# Substitutions in a nanobody directed at 6-carboxy-5,6,7,8-tetrahydropterin synthase

The starting design is a nanobody of 113 residues, set against a largely helical patch of bacterial 6-carboxy-5,6,7,8-tetrahydropterin synthase.

Target sequence: MSLSTTSEIRVTRVVDFCAAHRYHSDALSEEENARLFGKCHRPHGHGHNYRLEVTVGGPVDPITGMVINLADLDRILREQVIDQLDHSFLNHDIDHFAAVVPTTENIVLWLVDMLEPVLGAIGVSLRHLRLHESDTLFAEVEL

Starting nanobody: QVQLQESGGGLVQAGGSLRLSCAASGNILSGRSVGWYRQAPGKEREFVAAILGNGNTVYADSVKGRFTISRDNAKNTVYLQMNSLKPEDTAVYYCASYRSGYWGQGTQVTVSS

Co-folded model of the target and the binder:
Amino acid sequence: MSLSTTSEIRVTRVVDFCAAHRYHSDALSEEENARLFGKCHRPHGHGHNYRLEVTVGGPVDPITGMVINLADLDRILREQVIDQLDHSFLNHDIDHFAAVVPTTENIVLWLVDMLEPVLGAIGVSLRHLRLHESDTLFAEVEL
Amino acid sequence: QVQLQESGGGLVQAGGSLRLSCAASGNILSGRSVGWYRQAPGKEREFVAAILGNGNTVYADSVKGRFTISRDNAKNTVYLQMNSLKPEDTAVYYCASYRSGYWGQGTQVTVSS
């Protein structure tokens, strides 16, 4: 059995970054914030070494043999993810997270928002993101 | 529930211009990436242009230099200025926020030769 050039193949690239954040919502009382977020609510923040798995999909180009040029994917991830998030305090450095609690889930949704149009502009689809907050905790989305 | 409303489509001769608008209720577009897509009859929906949450813009190669996307935060509206239109630009144009499931009805753009 041979694969058709019209079949979708997925390629995953992994990148790492570190960031700090704090969990707080203006929609909650201080008691509610402290109860719901616990130690994540401490006022000076805390940080994680994040690992992001980015999966794109598309047909294999019959001339180049690639779904995407990996140098282009690496540049996109550097510009849209690393340059914005690495060594940042999310609540203060990313305008979106001044108002949206920077949970692992919300960071994944923000990443979809930042990556999907750039990947779409070069003709590939974002299919899956998985963001590890630690070795044992991740959030993910299938697209 | 997010509602996006496209407007500004119509019939135009090749070489002409149109400006599409994508408006939303409330301030739901601030800080979000907003994109334009298009779909011609019998073809798959394709990416046209986007303005990212950080203000950067992205264009498909087929429209670079002819189309300009912009945002007016005060009006909670994203615009697509389309210049030097060609018959192959004929399609229904949709705006979308980059969360799944929120597409308007679209606005028809027809470019006659």
């Amino acid at each position: 059995m041979s694969l058709s050039t019209t079949s979708e193949i997925r390629v995953t690239r992994v990148v790492d970054f570190c960031a700090a954040h704090r969990y707080h919502s203006d929609a909650l009382s201080e008691e509610e914030n402290a109860r719901l977020f616990g130690k994540c609510h401490r006022p000076h923040g805390h940080g994680h070494n994040y690992r992001l798995e980015v999966t794109v999909g598309g047909p294999v180009d019959p001339i180049t043999g690639m779904v995407i040029n990996l140098a282009d994917l690496d540049r996109i991830l550097r510009e849209q993810v690393i340059d914005q998030l690495d060594h940042s305090f999310l609540n203060h450095d990313i305008d979106h997270f001044a108002a949206v609690v920077p949970t692992t889930e919300n960071i994944v949704l923000w990443l979809v928002d930042m990556l999907e149009p750039v990947l779409g502009a070069i003709g590939v689809s974002l299919r899956h993101l998985r963001l590890h907050e630690s070795d044992t905790l991740f959030a993910e989305v299938e697209l | 529930q997010v509602q996006l409303q496209e407007s500004g489509g119509g019939l135009v001769q090749a070489g002409g211009s149109l400006r599409l608008s994508c408006a939303a209720s409330g301030n739901i577009l601030s800080g979000r990436s907003v994109g334009w897509y298009r779909q011609a009859p019998g073809k798959e929906r394709e990416f046209v242009a986007a303005i990212l949450g950080n203000g950067n813009t992205v264009y498909a190669d087929s429209v670079k230099g002819r189309f300009t996307i912009s945002r007016d935060n005060a009006k909670n509206t994203v615009y697509l200025q389309m210049n030097s239109l060609k018959p192959e630009d004929t399609a229904v144009y949709y705006c979308a926020s980059y969360r799944s499931g929120y597409w308007g009805q679209g606005t028809q753009v027809t470019v006659s030769s």

Numbering runs sequentially along each chain, without an antibody scheme. All structures here are computer models, and all outcomes are predicted from them rather than measured.

All three binding loops (CDRs) take part. In CDR1, Ser33 hydrogen-bonds to target Asp113 through both backbone and side-chain groups. In CDR2, Ala50 and Leu52 rest on target Pro117, Leu52 also reaches target Met114, and Val58 meets target Val118. In CDR3, Tyr98 covers target Glu116 and Pro117, while Arg99 lies against target Leu109. Framework residue Phe47 spans target Pro117, Gly120 and Ala121.

## Lys32, Ala33 and Ala53

The first mutant, with lysine in place of Arg32 and alanine in place of both Ser33 and Gly53, ranks far worse than the starting design. It has no reliably modelled binding position. Alanine lacks the hydroxyl that Ser33 offers target Asp113, a plausible cost, although the three substitutions cannot be separated.

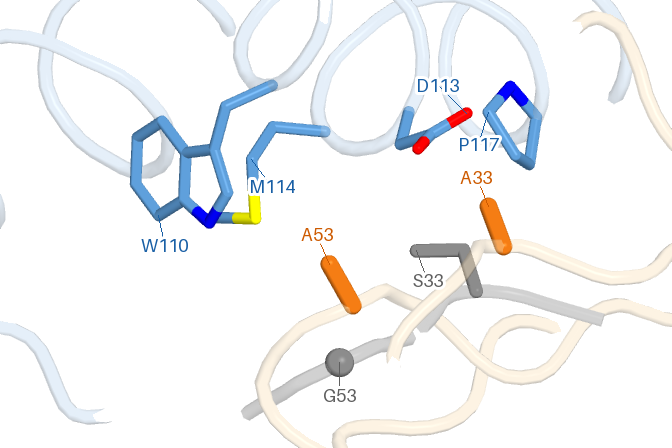
Alanine in place of Ser33 and Gly53, near target Asp113 and Met114, with old side chains gray, new ones orange and target residues blue. Throughout, dashed lines are the polar contacts of just the one model drawn; the text counts only contacts that most of the models share.

## Val31, Gly54 and Val59

With valine in place of Gly31 and Tyr59, and glycine in place of Asn54, predicted binding is much weaker. The original residues only graze the target, yet the mutant cannot be placed with confidence. Such light contacts do not explain the loss; altered loop shape might.

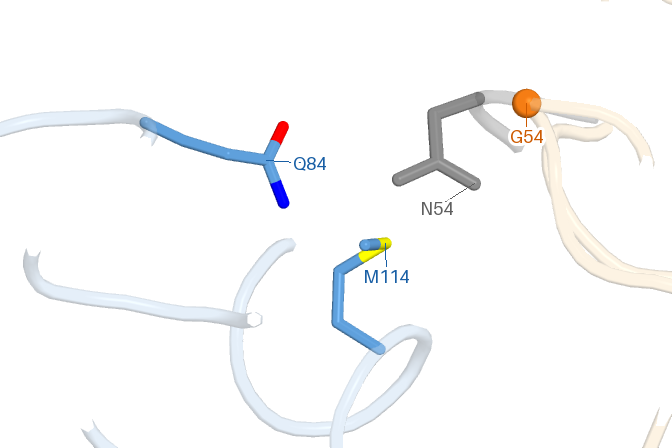
Glycine in place of Asn54, near target Gln84 and Met114.

## Thr33, Glu53 and Ser54

Threonine in place of Ser33, glutamate in place of Gly53 and serine in place of Asn54 are together expected to reduce affinity greatly. Again no dependable complex emerges. Threonine keeps a hydroxyl but adds a methyl group, and glutamate brings negative charge near target Asp113. Either could contribute.

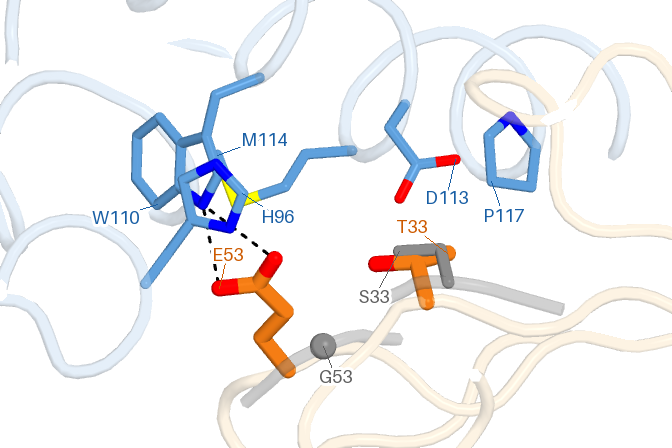
Threonine in place of Ser33 and glutamate in place of Gly53, with target His96, Trp110, Asp113 and Met114.

## Tyr33

Tyrosine in place of Ser33, on its own, is computed to be highly unfavorable. This single substitution leaves the binding position uncertain. Serine sits close enough to bond with the backbone of target Asp113, and an aromatic ring probably cannot fit that space.

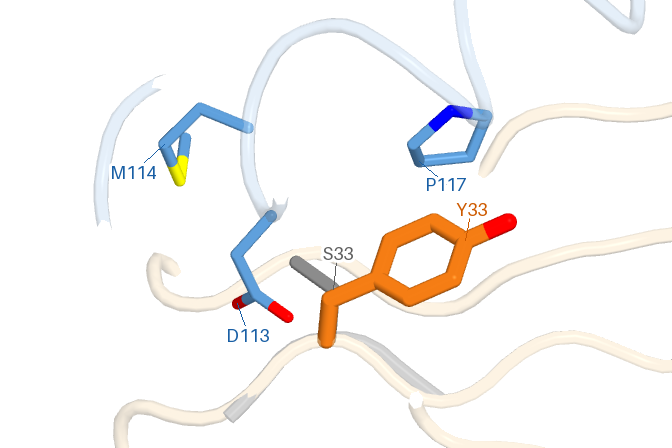
Tyrosine in place of Ser33, overlaid on the earlier pose beside target Asp113, Met114 and Pro117.

## Ile33, Ser53 and Trp59

A mutant with isoleucine in place of Ser33, serine in place of Gly53 and tryptophan in place of Tyr59 ranks far worse. It yields no trustworthy interface to inspect. Isoleucine's side chain cannot hydrogen-bond to target Asp113, which may be part of the cause. The starting design remains the best design so far.

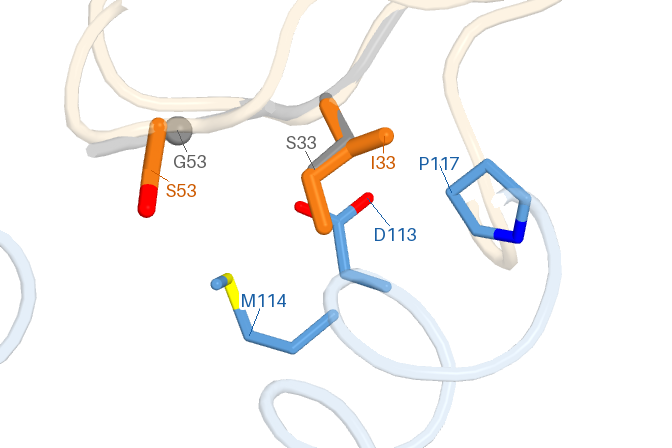
Isoleucine in place of Ser33 and serine in place of Gly53, overlaid on the earlier pose near target Asp113, Met114 and Pro117.

## Ala99

Alanine in place of Arg99 is expected to enhance affinity greatly. Alanine keeps the contact with target Leu109, and its backbone now hydrogen-bonds to target Asp113. In CDR1, Arg32 gains a salt bridge with that aspartate and both touches and hydrogen-bonds to target His96, while Ser33 gives up one of its bonds.

Removing the long side chain seems to let both loops settle around the aspartate. This mutant becomes the best design so far.

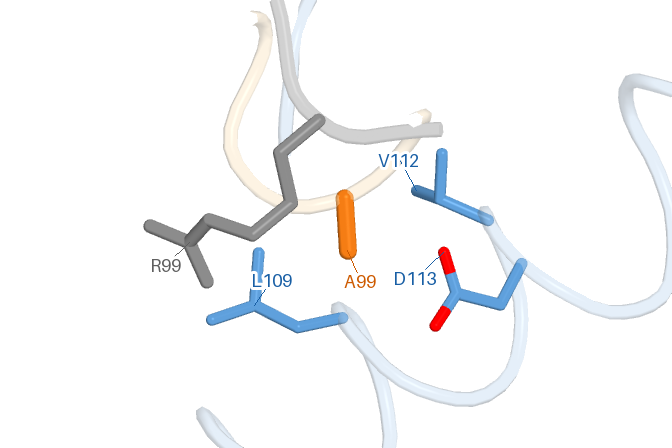
Alanine in place of Arg99, with target Leu109, Val112 and Asp113.

## His54

With histidine in place of Asn54, the nanobody is predicted to bind much more weakly. In the Ala99 design, Asn54 hydrogen-bonds to target Gln84. Histidine leans on target Met114 instead, and binder Tyr98 loses contact with target Pro117. The larger ring may shift the way the nanobody sits, and asparagine is kept.

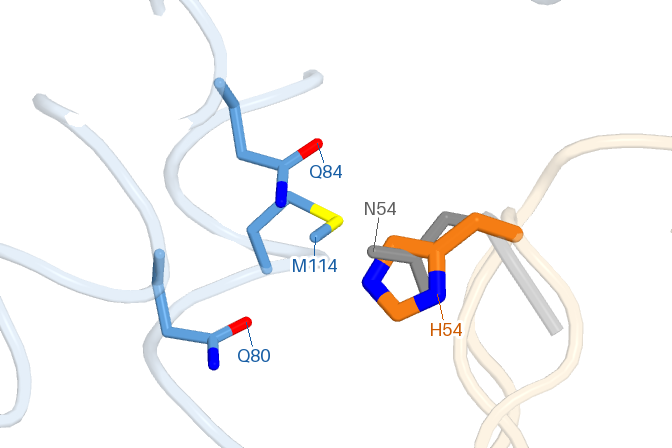
Histidine in place of Asn54, with target Gln80, Gln84 and Met114.

## Leu31

Leucine in place of Gly31 ranks far worse. Glycine brushes target His96, and leucine merely brushes target Asp113. Meanwhile binder Asn54 loses its bond to target Gln84, and binder Ala99 leaves target Leu109. The added bulk appears to disturb other contacts while supplying little itself.

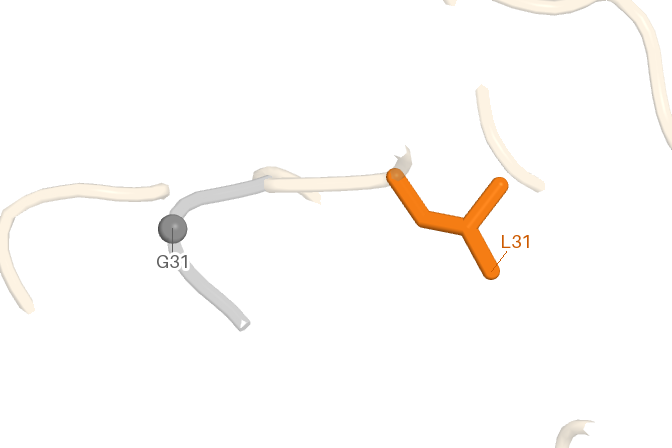
Leucine in place of Gly31, with the old binder overlaid on the new pose and no target residue near enough to draw.

## Phe98

Phenylalanine in place of Tyr98 leaves predicted binding about the same. The ring still covers target Glu116 and Pro117, suggesting that the hydroxyl is dispensable. Binder Ala99 gains contact with target Val112, while binder Asn54 loses its bond to target Gln84, so that bond is probably not essential. The substitution is not carried forward at this step.

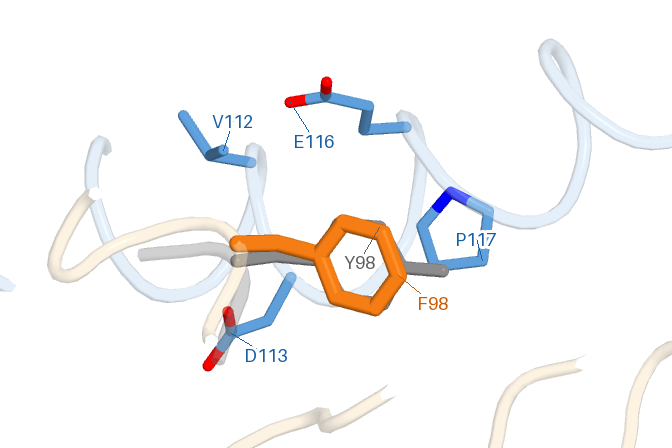
Phenylalanine in place of Tyr98, with target Val112, Asp113, Glu116 and Pro117.

## Arg101

Arginine in place of Gly101 is computed to be favorable. Glycine has no lasting contact with the target, whereas arginine forms a salt bridge with target Glu116 and lies against target Leu143, outside the helix. Its length and positive charge appear well suited to reaching this acidic spot. The best design so far now carries Ala99 and Arg101.

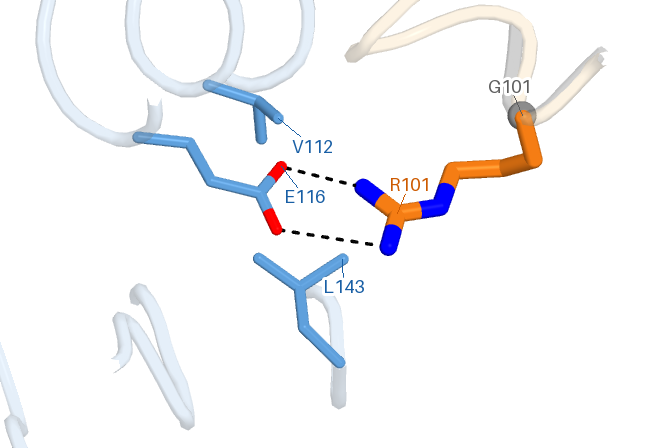
Arginine in place of Gly101, with target Val112, Glu116 and Leu143.

## Asn99

Predicted binding is much weaker with asparagine in place of Ala99. Asparagine still touches target Val112 but leaves Leu109, and a hydrogen bond to the backbone of target Asp113 replaces the one made by alanine's own backbone. Binder Ser33 regains a bond to the aspartate, but binder Arg32 loses its salt bridge and its packing against target His96, and binder Tyr98 leaves target Glu116. A larger, polar side chain seems poorly matched to this nonpolar corner.

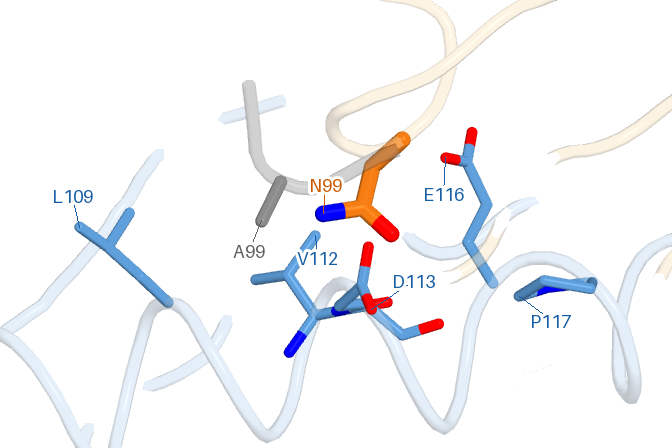
Asparagine in place of Ala99, with the old binder overlaid on the new pose near target Leu109, Val112 and Asp113.

## Leu31 alongside Arg101

Leucine in place of Gly31, now tried with Arg101 present, again ranks far worse. This time leucine reaches target Asp95, and binder Ser33 gains a bond to target Asp113. However, binder Arg32 and Tyr98 lose the same contacts as in the Asn99 mutant. Both leucine results suggest that CDR1 depends on glycine's small size or backbone freedom here.

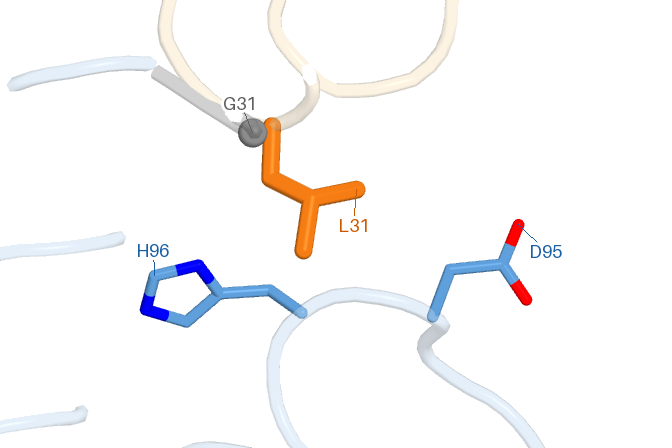
Leucine in place of Gly31, with target Asp95 and His96.

## Asn50, Ile58 and Asn59

Asparagine in place of Ala50 and Tyr59, with isoleucine in place of Val58, is expected to reduce affinity sharply. Asn50 still meets target Pro117, Ile58 touches that proline as well as target Val118, and Asn59 loses tyrosine's faint contact with target Ala121. Elsewhere, binder Phe47 comes away from target Pro117 and Gly120, and binder Arg32 no longer rests on target His96. Crowding around the proline may displace Phe47, though no single substitution can be blamed.

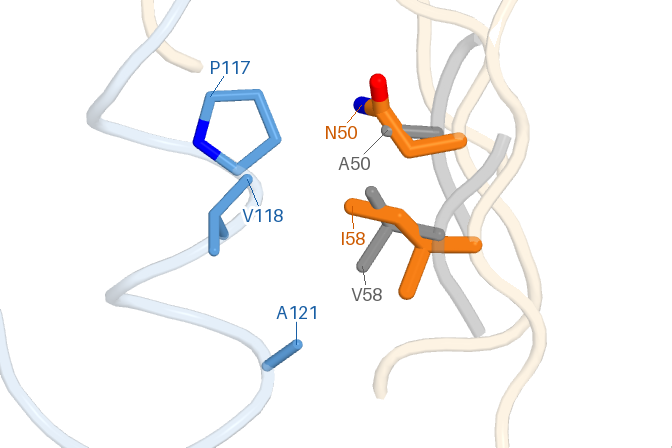
Isoleucine in place of Val58 and asparagine in place of Ala50, with target Pro117, Val118 and Ala121.

## Asn31, Pro53 and Arg99

The combination of asparagine in place of Gly31, proline in place of Gly53 and arginine in place of Ala99 is computed to be strongly unfavorable. Asn31, like glycine, only skims target His96, while Pro53 gains packing against target Trp110, Asp113 and Met114. Arg99 keeps target Leu109 but loses Val112 and the backbone bond to Asp113. Binder Ser33 also loses its backbone bond, and binder Arg101 its salt bridge. The earlier result at position 99 makes arginine a likely contributor.

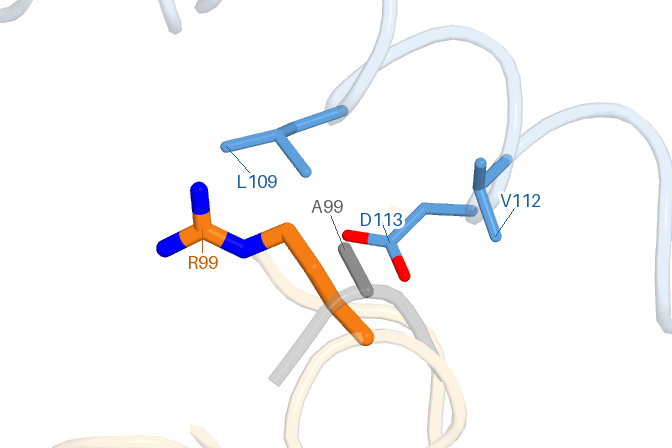
Arginine in place of Ala99, with target Leu109, Val112 and Asp113.

## Val29, Val53 and Phe98

With valine in place of Leu29 and Gly53, and phenylalanine in place of Tyr98, the nanobody is predicted to bind more tightly. Position 29 has no persistent target contact before or after, and Phe98 keeps tyrosine's contacts. Where glycine only grazed target Met114, Val53 nestles against His96, Trp110, Asp113 and Met114. Binder Arg32 shifts its packing from target His96 to Asp113, and binder Asn54 gains contact with target Met114.

Filling this partly hydrophobic space is a plausible source of the gain, but Val53 is not tested alone. All three substitutions pass into the best design so far.

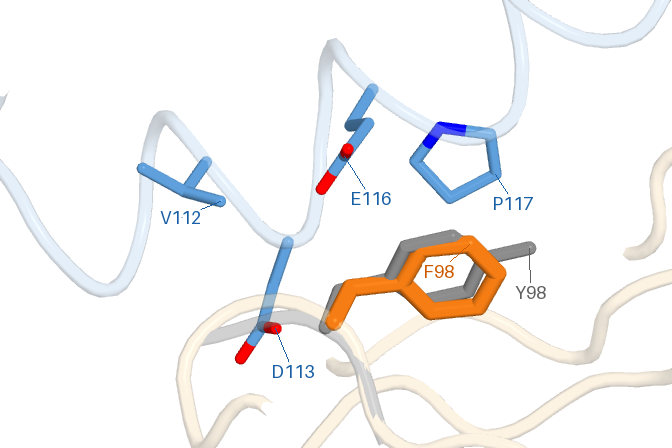
Phenylalanine in place of Tyr98, beside target Glu116 and Pro117.

## Phe52

Phenylalanine in place of Leu52 ranks far worse. Leucine here touches only target Pro117, whereas the ring also reaches Met114 and Val118. Binder Tyr37 gains a hydrogen bond to target Glu116, and binder Val58 a contact with target Pro117. In exchange, binder Ser33 loses its backbone bond to target Asp113, and binder Val53 leaves target His96 and Trp110. The ring probably tilts the nanobody away from more valuable contacts.

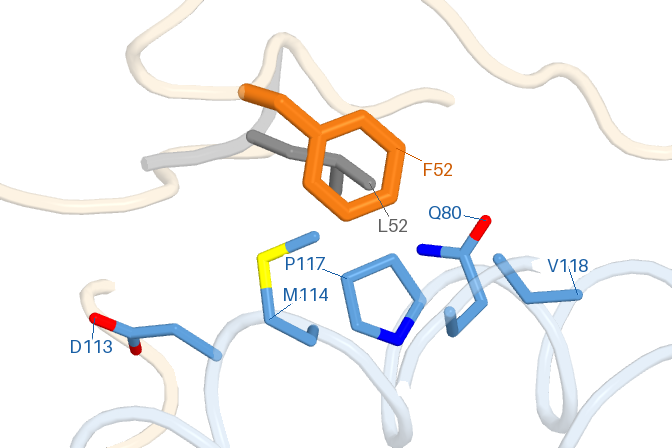
Phenylalanine in place of Leu52, with target Met114, Pro117 and Val118.

## Gly53, Arg99 and Asn101

Glycine in place of Val53, arginine in place of Ala99 and asparagine in place of Arg101 make predicted binding much weaker. Positions 53 and 101 lose their hold on the target, including the salt bridge to Glu116, and binder Gly31, Arg32 and Asn54 each lose a contact. Arg99 gains a salt bridge with target Asp113 and a hydrogen bond to target His96, but these apparently do not compensate. The mutant is not kept.

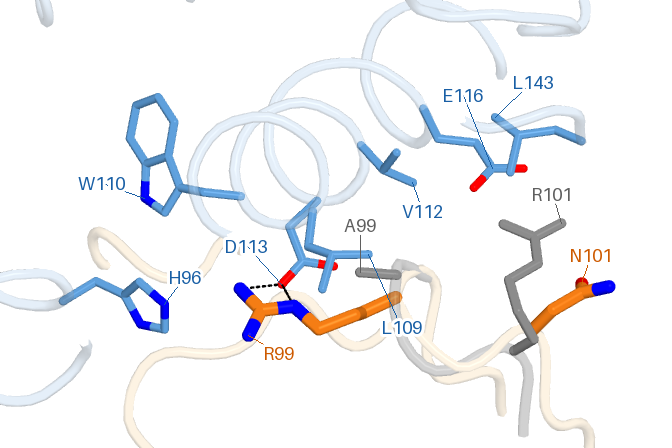
Arginine in place of Ala99 and asparagine in place of Arg101, with target His96, Asp113, Glu116 and Leu143.

## The final design

The best design overall has valine in place of Leu29 and Gly53, phenylalanine in place of Tyr98, alanine in place of Arg99 and arginine in place of Gly101. It ranks far better than the starting design, and its interface is modelled with confidence.

Final nanobody: QVQLQESGGGLVQAGGSLRLSCAASGNIVSGRSVGWYRQAPGKEREFVAAILVNGNTVYADSVKGRFTISRDNAKNTVYLQMNSLKPEDTAVYYCASFASRYWGQGTQVTVSS

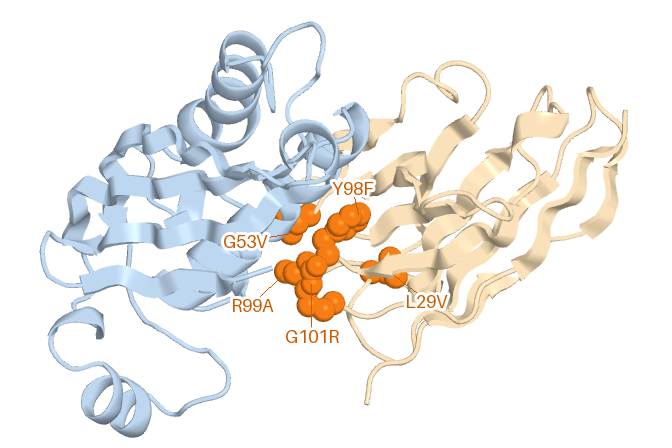
The final complex, with the target pale blue, the binder pale orange and side chains that differ from the start as orange spheres.

## What this target wants from a binder

The predictions favor a binder that engages two acidic target residues. Asp113 is held by a small serine at binder position 33, an arginine at 32 and the backbone at 99, where alanine also fits against target Leu109 and Val112. Glu116 pairs with a long, positive side chain at binder position 101.

Around target Pro117, the favored surface is nonpolar: binder Phe47, Ala50, Leu52 and Val58, with either tyrosine or phenylalanine at 98. Valine at 53 appears to suit the space by target Trp110 and Met114, although the evidence comes only from combined substitutions.

The predictions disfavor bulk at binder positions 31 and 33, phenylalanine at 52, histidine at 54, and arginine or asparagine at 99. Several of these add contacts yet rank far worse, so a new contact is most promising when it leaves the network around target Asp113 intact.